The target was a DUF4468 domain-containing protein from Cytophagales, and the sequence used may represent a single domain of it.

Target sequence: MRRSFFVLIAILFIGGTAYAQTKVANYSYGKPGTDTYEQLSFWVKDGKKSSIDYNYGRDRKEVKLRYAGRYEASFKVQFPNNTTLTVNPKGTTLIVVNTKSNYAKTFVWEYEGPVNGIGTFCDVCAQDEKEAMRLIRTYYFR

The starting design was a 66-residue minibinder: QPKSFKPKLTPEQEARLLALVDADTEASREEGIALLERALAEQGVHSREAAIATFFFVRDVERHQQ

Backbone model:
């Protein structure tokens, strides 16, 4: 069985233009490595919306969300249990509201920020707040 | 302006990391994060947060390159 990591590298070398038009914008609430950390990841593959992932806690337990349509300046995403969040871009952040409780959280772009002045690595990630928001506005409002 | 560092892994370490990512248990995550923490430390990066972020970036890329 071919490892996914090696398959990706081989595709990059051979495929040229078709390599993984894969991009992701990550937004988070709370402190990474804690039990209350939340992350929303908005994936784009080959110029189209792809998956929407919700990761929770220090283990980043993953839940796949469904895209549930657009409404004006926002769009909705749904958990498998039909819990619905509205996602509203505001400036450089996402205002995320649980539609039942009306509780709002401000998710910030998850920056490869300094750790002792040194960032971390993600080749497919949006590289700044503007790129991340452009990904959201371009692909998740269609 | 933040900089990004890619951990330098031997082929053995890379294979081990991917196996730990695929295992998807609390123990395998802790071991994978520790492996990355050590590799980053050899490059002068002393940060568990960087190791955590790197581990999950690898996991997420693997899941989305299927």

The site combined a strand surface bearing target W43, D53, N55 and E62, a charged loop around D59 and R60, and a largely hydrophobic stretch from Y111 to C125. The binder approached it mainly through helix 3 and an N-terminal loop. Every structure and outcome here reflects a computational prediction of the interface, and none is a laboratory measurement. Each variant carried one edit to the current lead, which was initially the starting design.

## Variant 1: D60P

As a result of D60P, in helix 3, much of the predicted affinity was lost. Binder D60 had rested against target W43, despite lying near the like-charged E62. With proline, the binder could not be placed reliably. Proline lacks the backbone amide hydrogen that a helix uses, so it may have distorted the main binding helix.

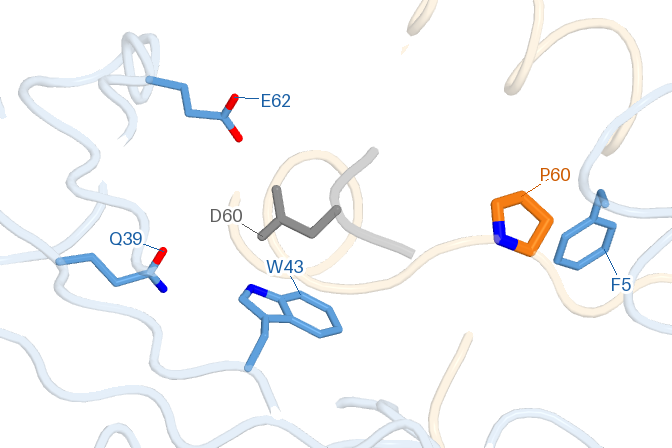
D60P near target Q39, W43 and E62, with the old side chain in gray, the new one in orange and target residues in blue. Throughout, dashed lines are the polar contacts of just the one model drawn; the text follows the consensus of the predictions, so the two can differ.

## Variant 2: E26Y

The thing to know about E26Y, in helix 2, is that it greatly weakened the modelled interaction. Binder E26 had sat near target D59, so removing its negative charge might have relieved a repulsion. Yet the tyrosine variant had no dependable binding arrangement. The old contact did not explain this, although the bulky ring may have been hard to accommodate.

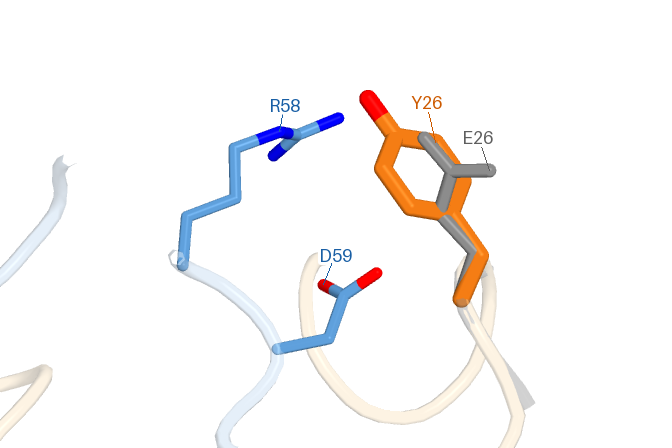
E26Y beside target R58 and D59.

## Variant 3: F56Q

According to the structural model, F56Q, in helix 3, sharply decreased binding. The phenylalanine had lain against target D59 and R60, and with glutamine the binder's placement became uncertain. Even charged residues offer a ring some surface, through their backbone and side-chain carbons. A flexible, polar glutamine probably covered that surface poorly.

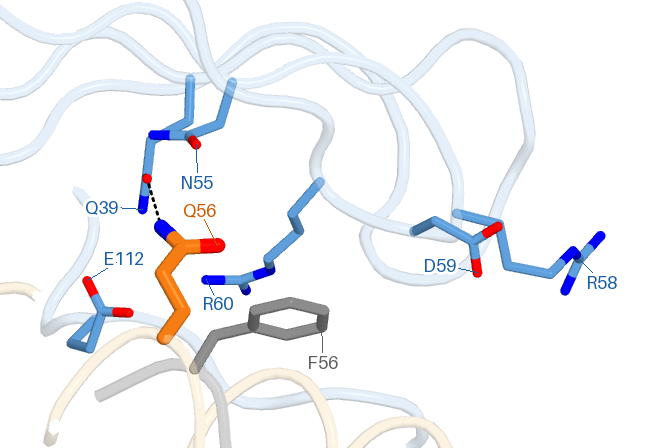
F56Q with target N55, R58, D59 and R60.

## Variant 4: S4F

S4F, in the N-terminal loop, likely made the design a much tighter binder than the current lead. Serine had hydrogen-bonded to the backbone of target T120 and leaned on F121, whereas phenylalanine only grazed target E110, Y111 and F121.

The binder also shifted. Its E14 met target I118, its F57 met target Y111 and its V61 met target V115, while packing was lost between binder F57 and target C122 and between binder R63 and target E62. The benefit may have come more from this new seating on the hydrophobic stretch than from the ring's own light contacts. The S4F variant became the current lead.

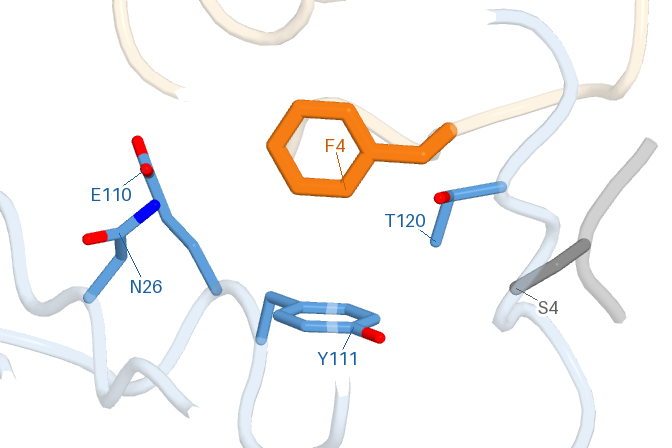
S4F among target N26, E110, Y111 and T120.

## Variant 5: R59Q

With R59Q, in helix 3, predicted affinity fell steeply. Arginine had donated a hydrogen bond to the backbone of target R60, while the shorter glutamine held no lasting contact, perhaps for lack of reach. Binder E49 and I52 picked up target K31 and G33, respectively, and binder D60 formed a salt bridge with target R60, but these did not compensate.

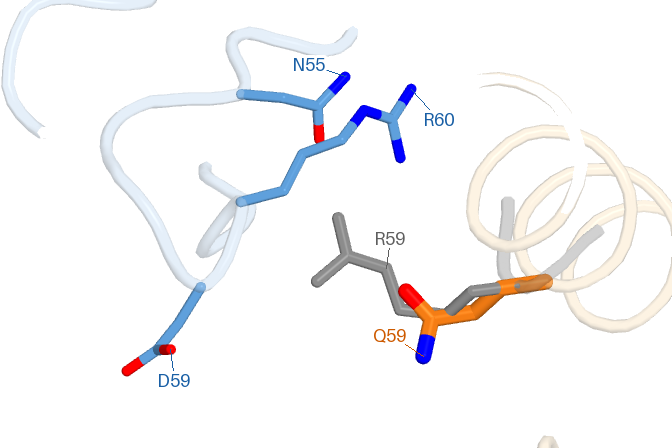
R59Q beside target N55, D59 and R60.

## Variant 6: K6R

K6R, in the N-terminal loop, weakened the predicted interaction. Lysine had lain along target F121, whereas arginine settled against T120 and the binder moved. Binder F57 gained target C125, but the contacts with target I118, Y111 and V115 that had arrived with S4F disappeared. Since the charge was unchanged, arginine's broader tip may have favored a poorer seating.

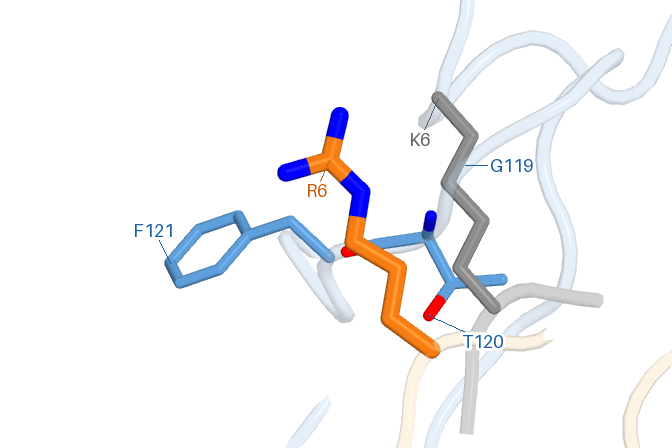
K6R next to target G119, T120 and F121.

## Variant 7: R59P

In the structural model, R59P greatly decreased binding. The hydrogen bond to the backbone of target R60 was gone, and the binder adopted a different pose, with proline against target Y103. Like glutamine, proline apparently could not replace arginine's link to the loop, and it may also have bent helix 3.

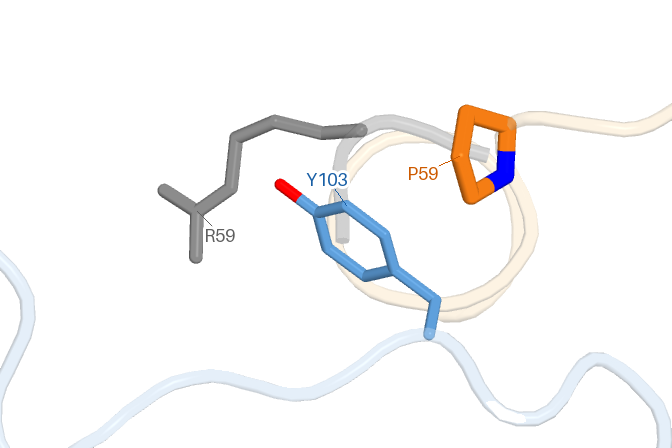
R59P with target Y103.

## Variant 8: D60F

D60F likely produced a far looser binder than the current lead. An aromatic ring could in principle have suited target W43 while removing the repulsion with target E62, but no convincing complex emerged. The contacts did not explain why. Taken with D60P, the result suggested that the small, polar aspartate suited this position despite its acidic neighbor.

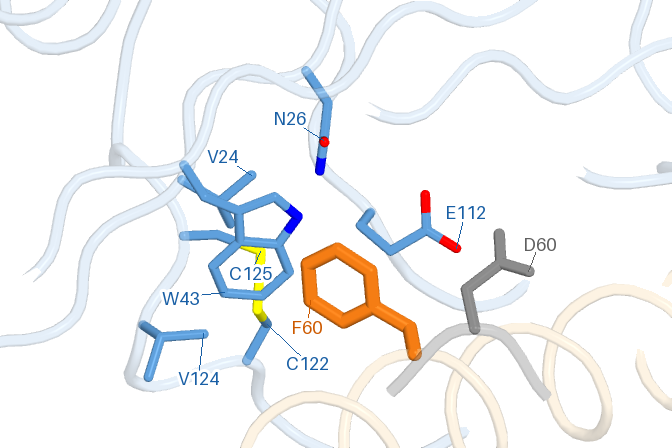
D60F with target V24, N26, W43 and V124.

## Variant 9: Q65F

As a result of Q65F, near the end of helix 3, computed affinity dropped a long way. Glutamine had only brushed target V115, N116 and G117, yet the phenylalanine variant could not be positioned with any certainty. Such light contacts did not account for so large a loss. An exposed hydrophobic group may have encouraged competing arrangements.

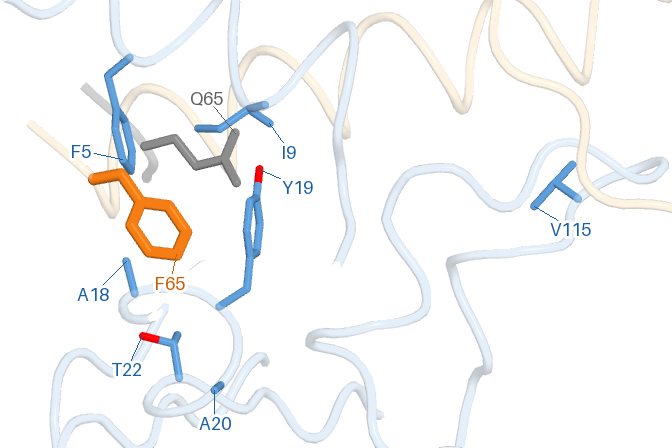
Q65F with target Y19, T22 and V115.

## Variant 10: A53R

The point about A53R, in helix 3, is that it strengthened the predicted interaction. Alanine had scarcely reached target R60, while arginine lay against target P32 and formed a salt bridge with E110. Its long carbon chain and positive tip appeared well matched to that pair.

Binder K3 also gained a hydrogen bond to the backbone of target W109, and binder F57 reached target V115. Binder E49 exchanged a salt bridge with target K31 for contact with P32. This variant, carrying S4F and A53R, became the current lead.

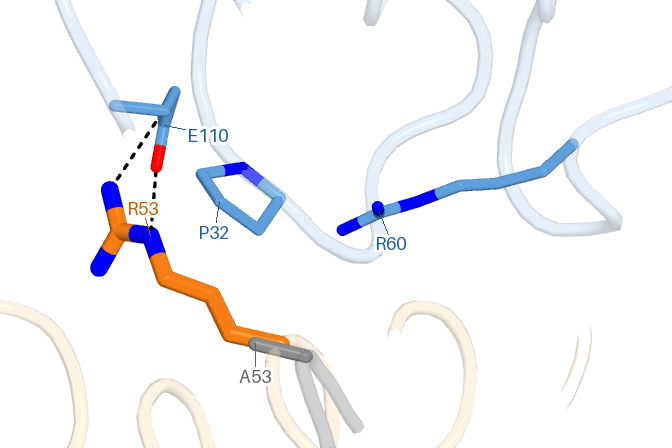
A53R among target P32, R60 and E110.

## Variant 11: F57H

According to the model, F57H, in helix 3, reduced binding severely. Phenylalanine had nestled among target Y111, V115, F121 and V124, whereas histidine contacted C122 in a shifted pose. Binder K3, K6 and R53 lost their packing against target E110, C122 and P32, respectively. The smaller, more polar ring was probably a poor anchor in this hydrophobic cluster.

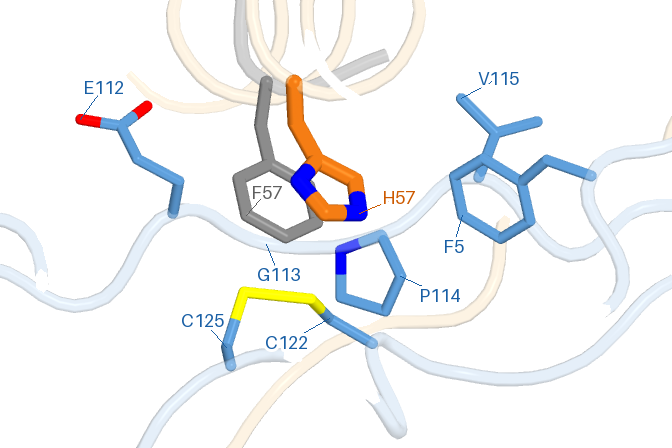
F57H near target P114, V115, C122 and C125.

## Variant 12: F57Y

F57Y likely made the binder looser than the current lead. Of the hydrophobic cluster around phenylalanine, tyrosine retained only target V124, and binder K3 lost its contact with target E110. The penalty was milder than with histidine, but both results suggested that this pocket disfavored polar atoms on the ring.

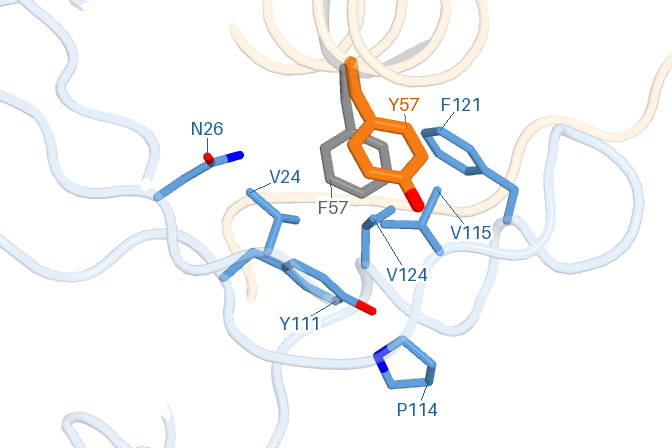
F57Y among target Y111, V115, F121 and V124.

## Variant 13: F56W

As a result of F56W, predicted affinity was lost. Tryptophan still covered target D59 and R60, but binder R59 lost its hydrogen bonds to their backbone and ended up near the positive charge of target R60. Binder F57 also let go of target V115. New contacts, from binder I52 to target P32 and from binder D60 to target R60, did not make up the difference. The larger ring seemed to keep its own place at its neighbors' expense.

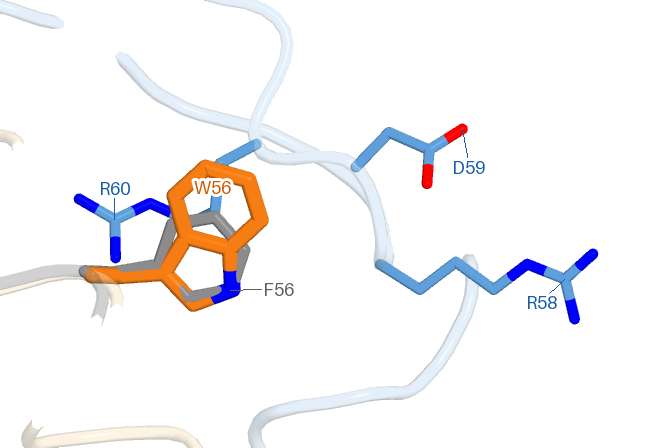
F56W beside target R58, D59 and R60.

## Variant 14: R59M

R59M greatly weakened the modelled interaction. In the current lead, arginine hydrogen-bonded to target N55 and to the backbone of D59 and R60. Methionine found no stable partner, and binder F56 and F57 lost target D59 and V115, respectively. The same new contacts seen with F56W appeared, again without rescuing the design. A long side chain seemed insufficient without a hydrogen-bonding tip.

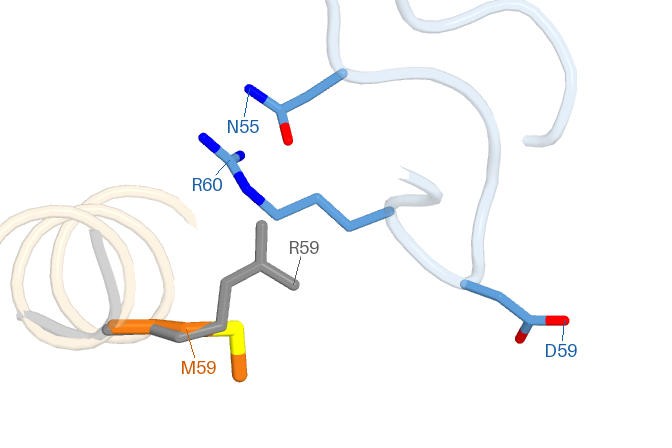
R59M with target N55, D59 and R60.

## Variant 15: Q65V

The structural model indicated that Q65V strongly decreased binding. In place of glutamine's glancing contact with the target loop around N116, valine met target Y19 as the binder shifted. Binder R53 gained packing against target E110, and binder F57 against target G113 and C125. However, binder K3 lost target W109 and E110, and binder K6 lost target C122. Both hydrophobic replacements had now fared badly, suggesting that this helix end was better left polar.

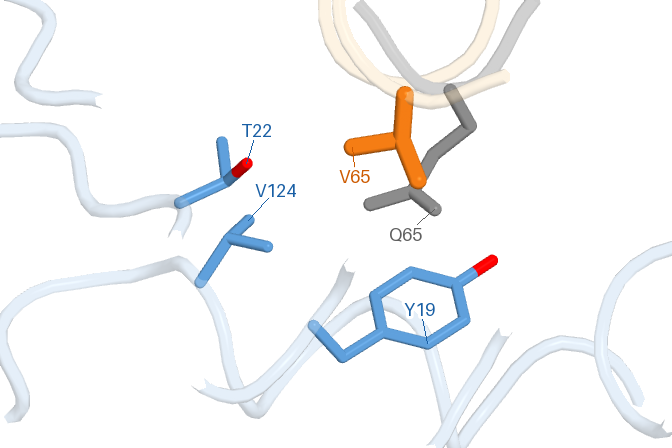
Q65V with target Y19, T22 and V124.

## Variant 16: R59W

R59W likely left the binder much looser than the current lead. Arginine's hydrogen bonds to target N55, D59 and R60 gave way to an ill-defined complex. Tryptophan can donate a hydrogen bond, but its rigid, bulky ring probably could not reproduce the geometry of arginine's flexible chain and branched tip.

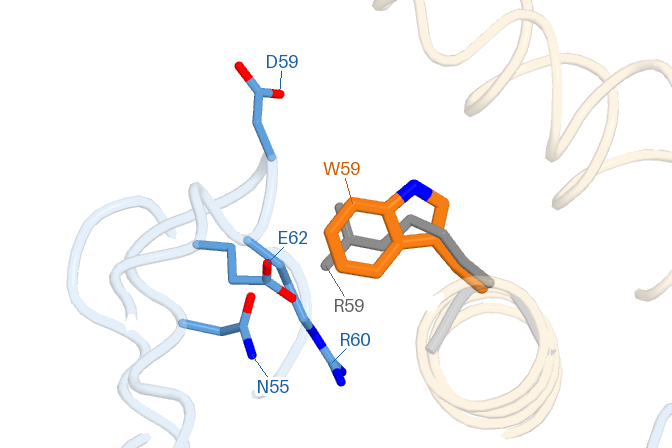
R59W near target N55, D59, R60 and E62.

## Variant 17: R59S

R59S cost a large share of the predicted affinity. With serine in place of the arginine that had linked target N55 to the D59 and R60 loop, no trustworthy pose was found. Serine is polar but was presumably too short to reach those partners.

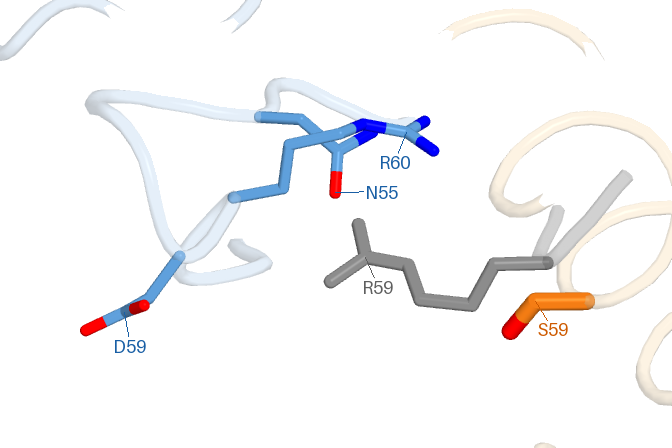
R59S alongside target N55, D59 and R60.

## Variant 18: R53E

The thing to know about R53E is that it sharply weakened the computed interaction. Glutamate kept the contact with target P32 and even formed a salt bridge with target R60, but it put a negative charge beside target E110, arginine's former partner. Binder K3 lost target W109 and E110, and binder K6 lost target C122, although binder L17 gained target I118. Together with A53R, this pointed to a preference for positive charge near target E110.

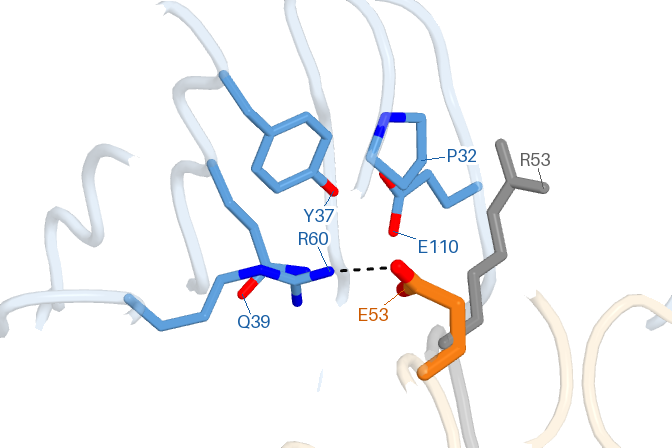
R53E among target P32, R60 and E110.

## Variant 19: H64G

According to the structural model, H64G, late in helix 3, greatly decreased binding. Histidine had rested against target W43 and hydrogen-bonded to W43 and D53, with a further backbone hydrogen bond involving target K45. The glycine variant had no well-defined placement. Removing the side chain probably released this anchor on the strands, and glycine may also have frayed the helix.

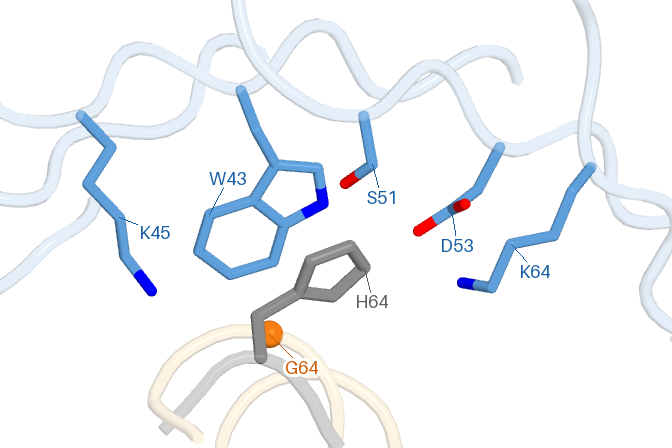
H64G with target W43, K45, S51 and D53.

## The final design

The best design overall was variant 10, which carried S4F and A53R and was predicted to bind far better than the start, with a confidently modelled interface.

Final sequence: QPKFFKPKLTPEQEARLLALVDADTEASREEGIALLERALAEQGVHSREAAIRTFFFVRDVERHQQ

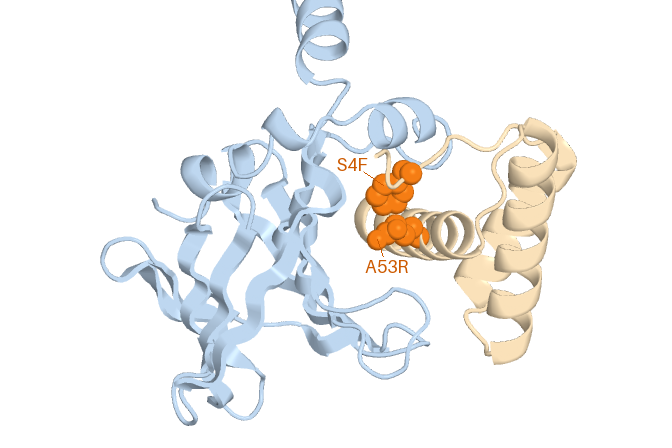
The whole final complex, with the target in pale blue, the binder in pale orange and the side chains changed by S4F and A53R as orange spheres.

## What the predictions favored

Helix 3 carried most of the interface. The predictions favored arginine at binder position 53, beside target P32 and E110, and at position 59, where it reached target N55 and the backbone of D59 and R60. They favored phenylalanine at binder position 56, against that same loop, and at position 57, among target Y111, V115, F121 and V124. Binder H64 held the strand surface at target W43 and D53. In the binder's N-terminal loop, F4 and K6 were preferred, apparently for how they seated it on the hydrophobic stretch.

The predictions disfavored proline in helix 3, glycine at binder position 64, negative charge at 53, more polar rings at 57, a larger ring or a polar side chain at 56, and every replacement tried at 59. Binder E26, D60 and Q65 looked dispensable from their contacts, yet each was predicted to do far better than the less polar residues tried in its place.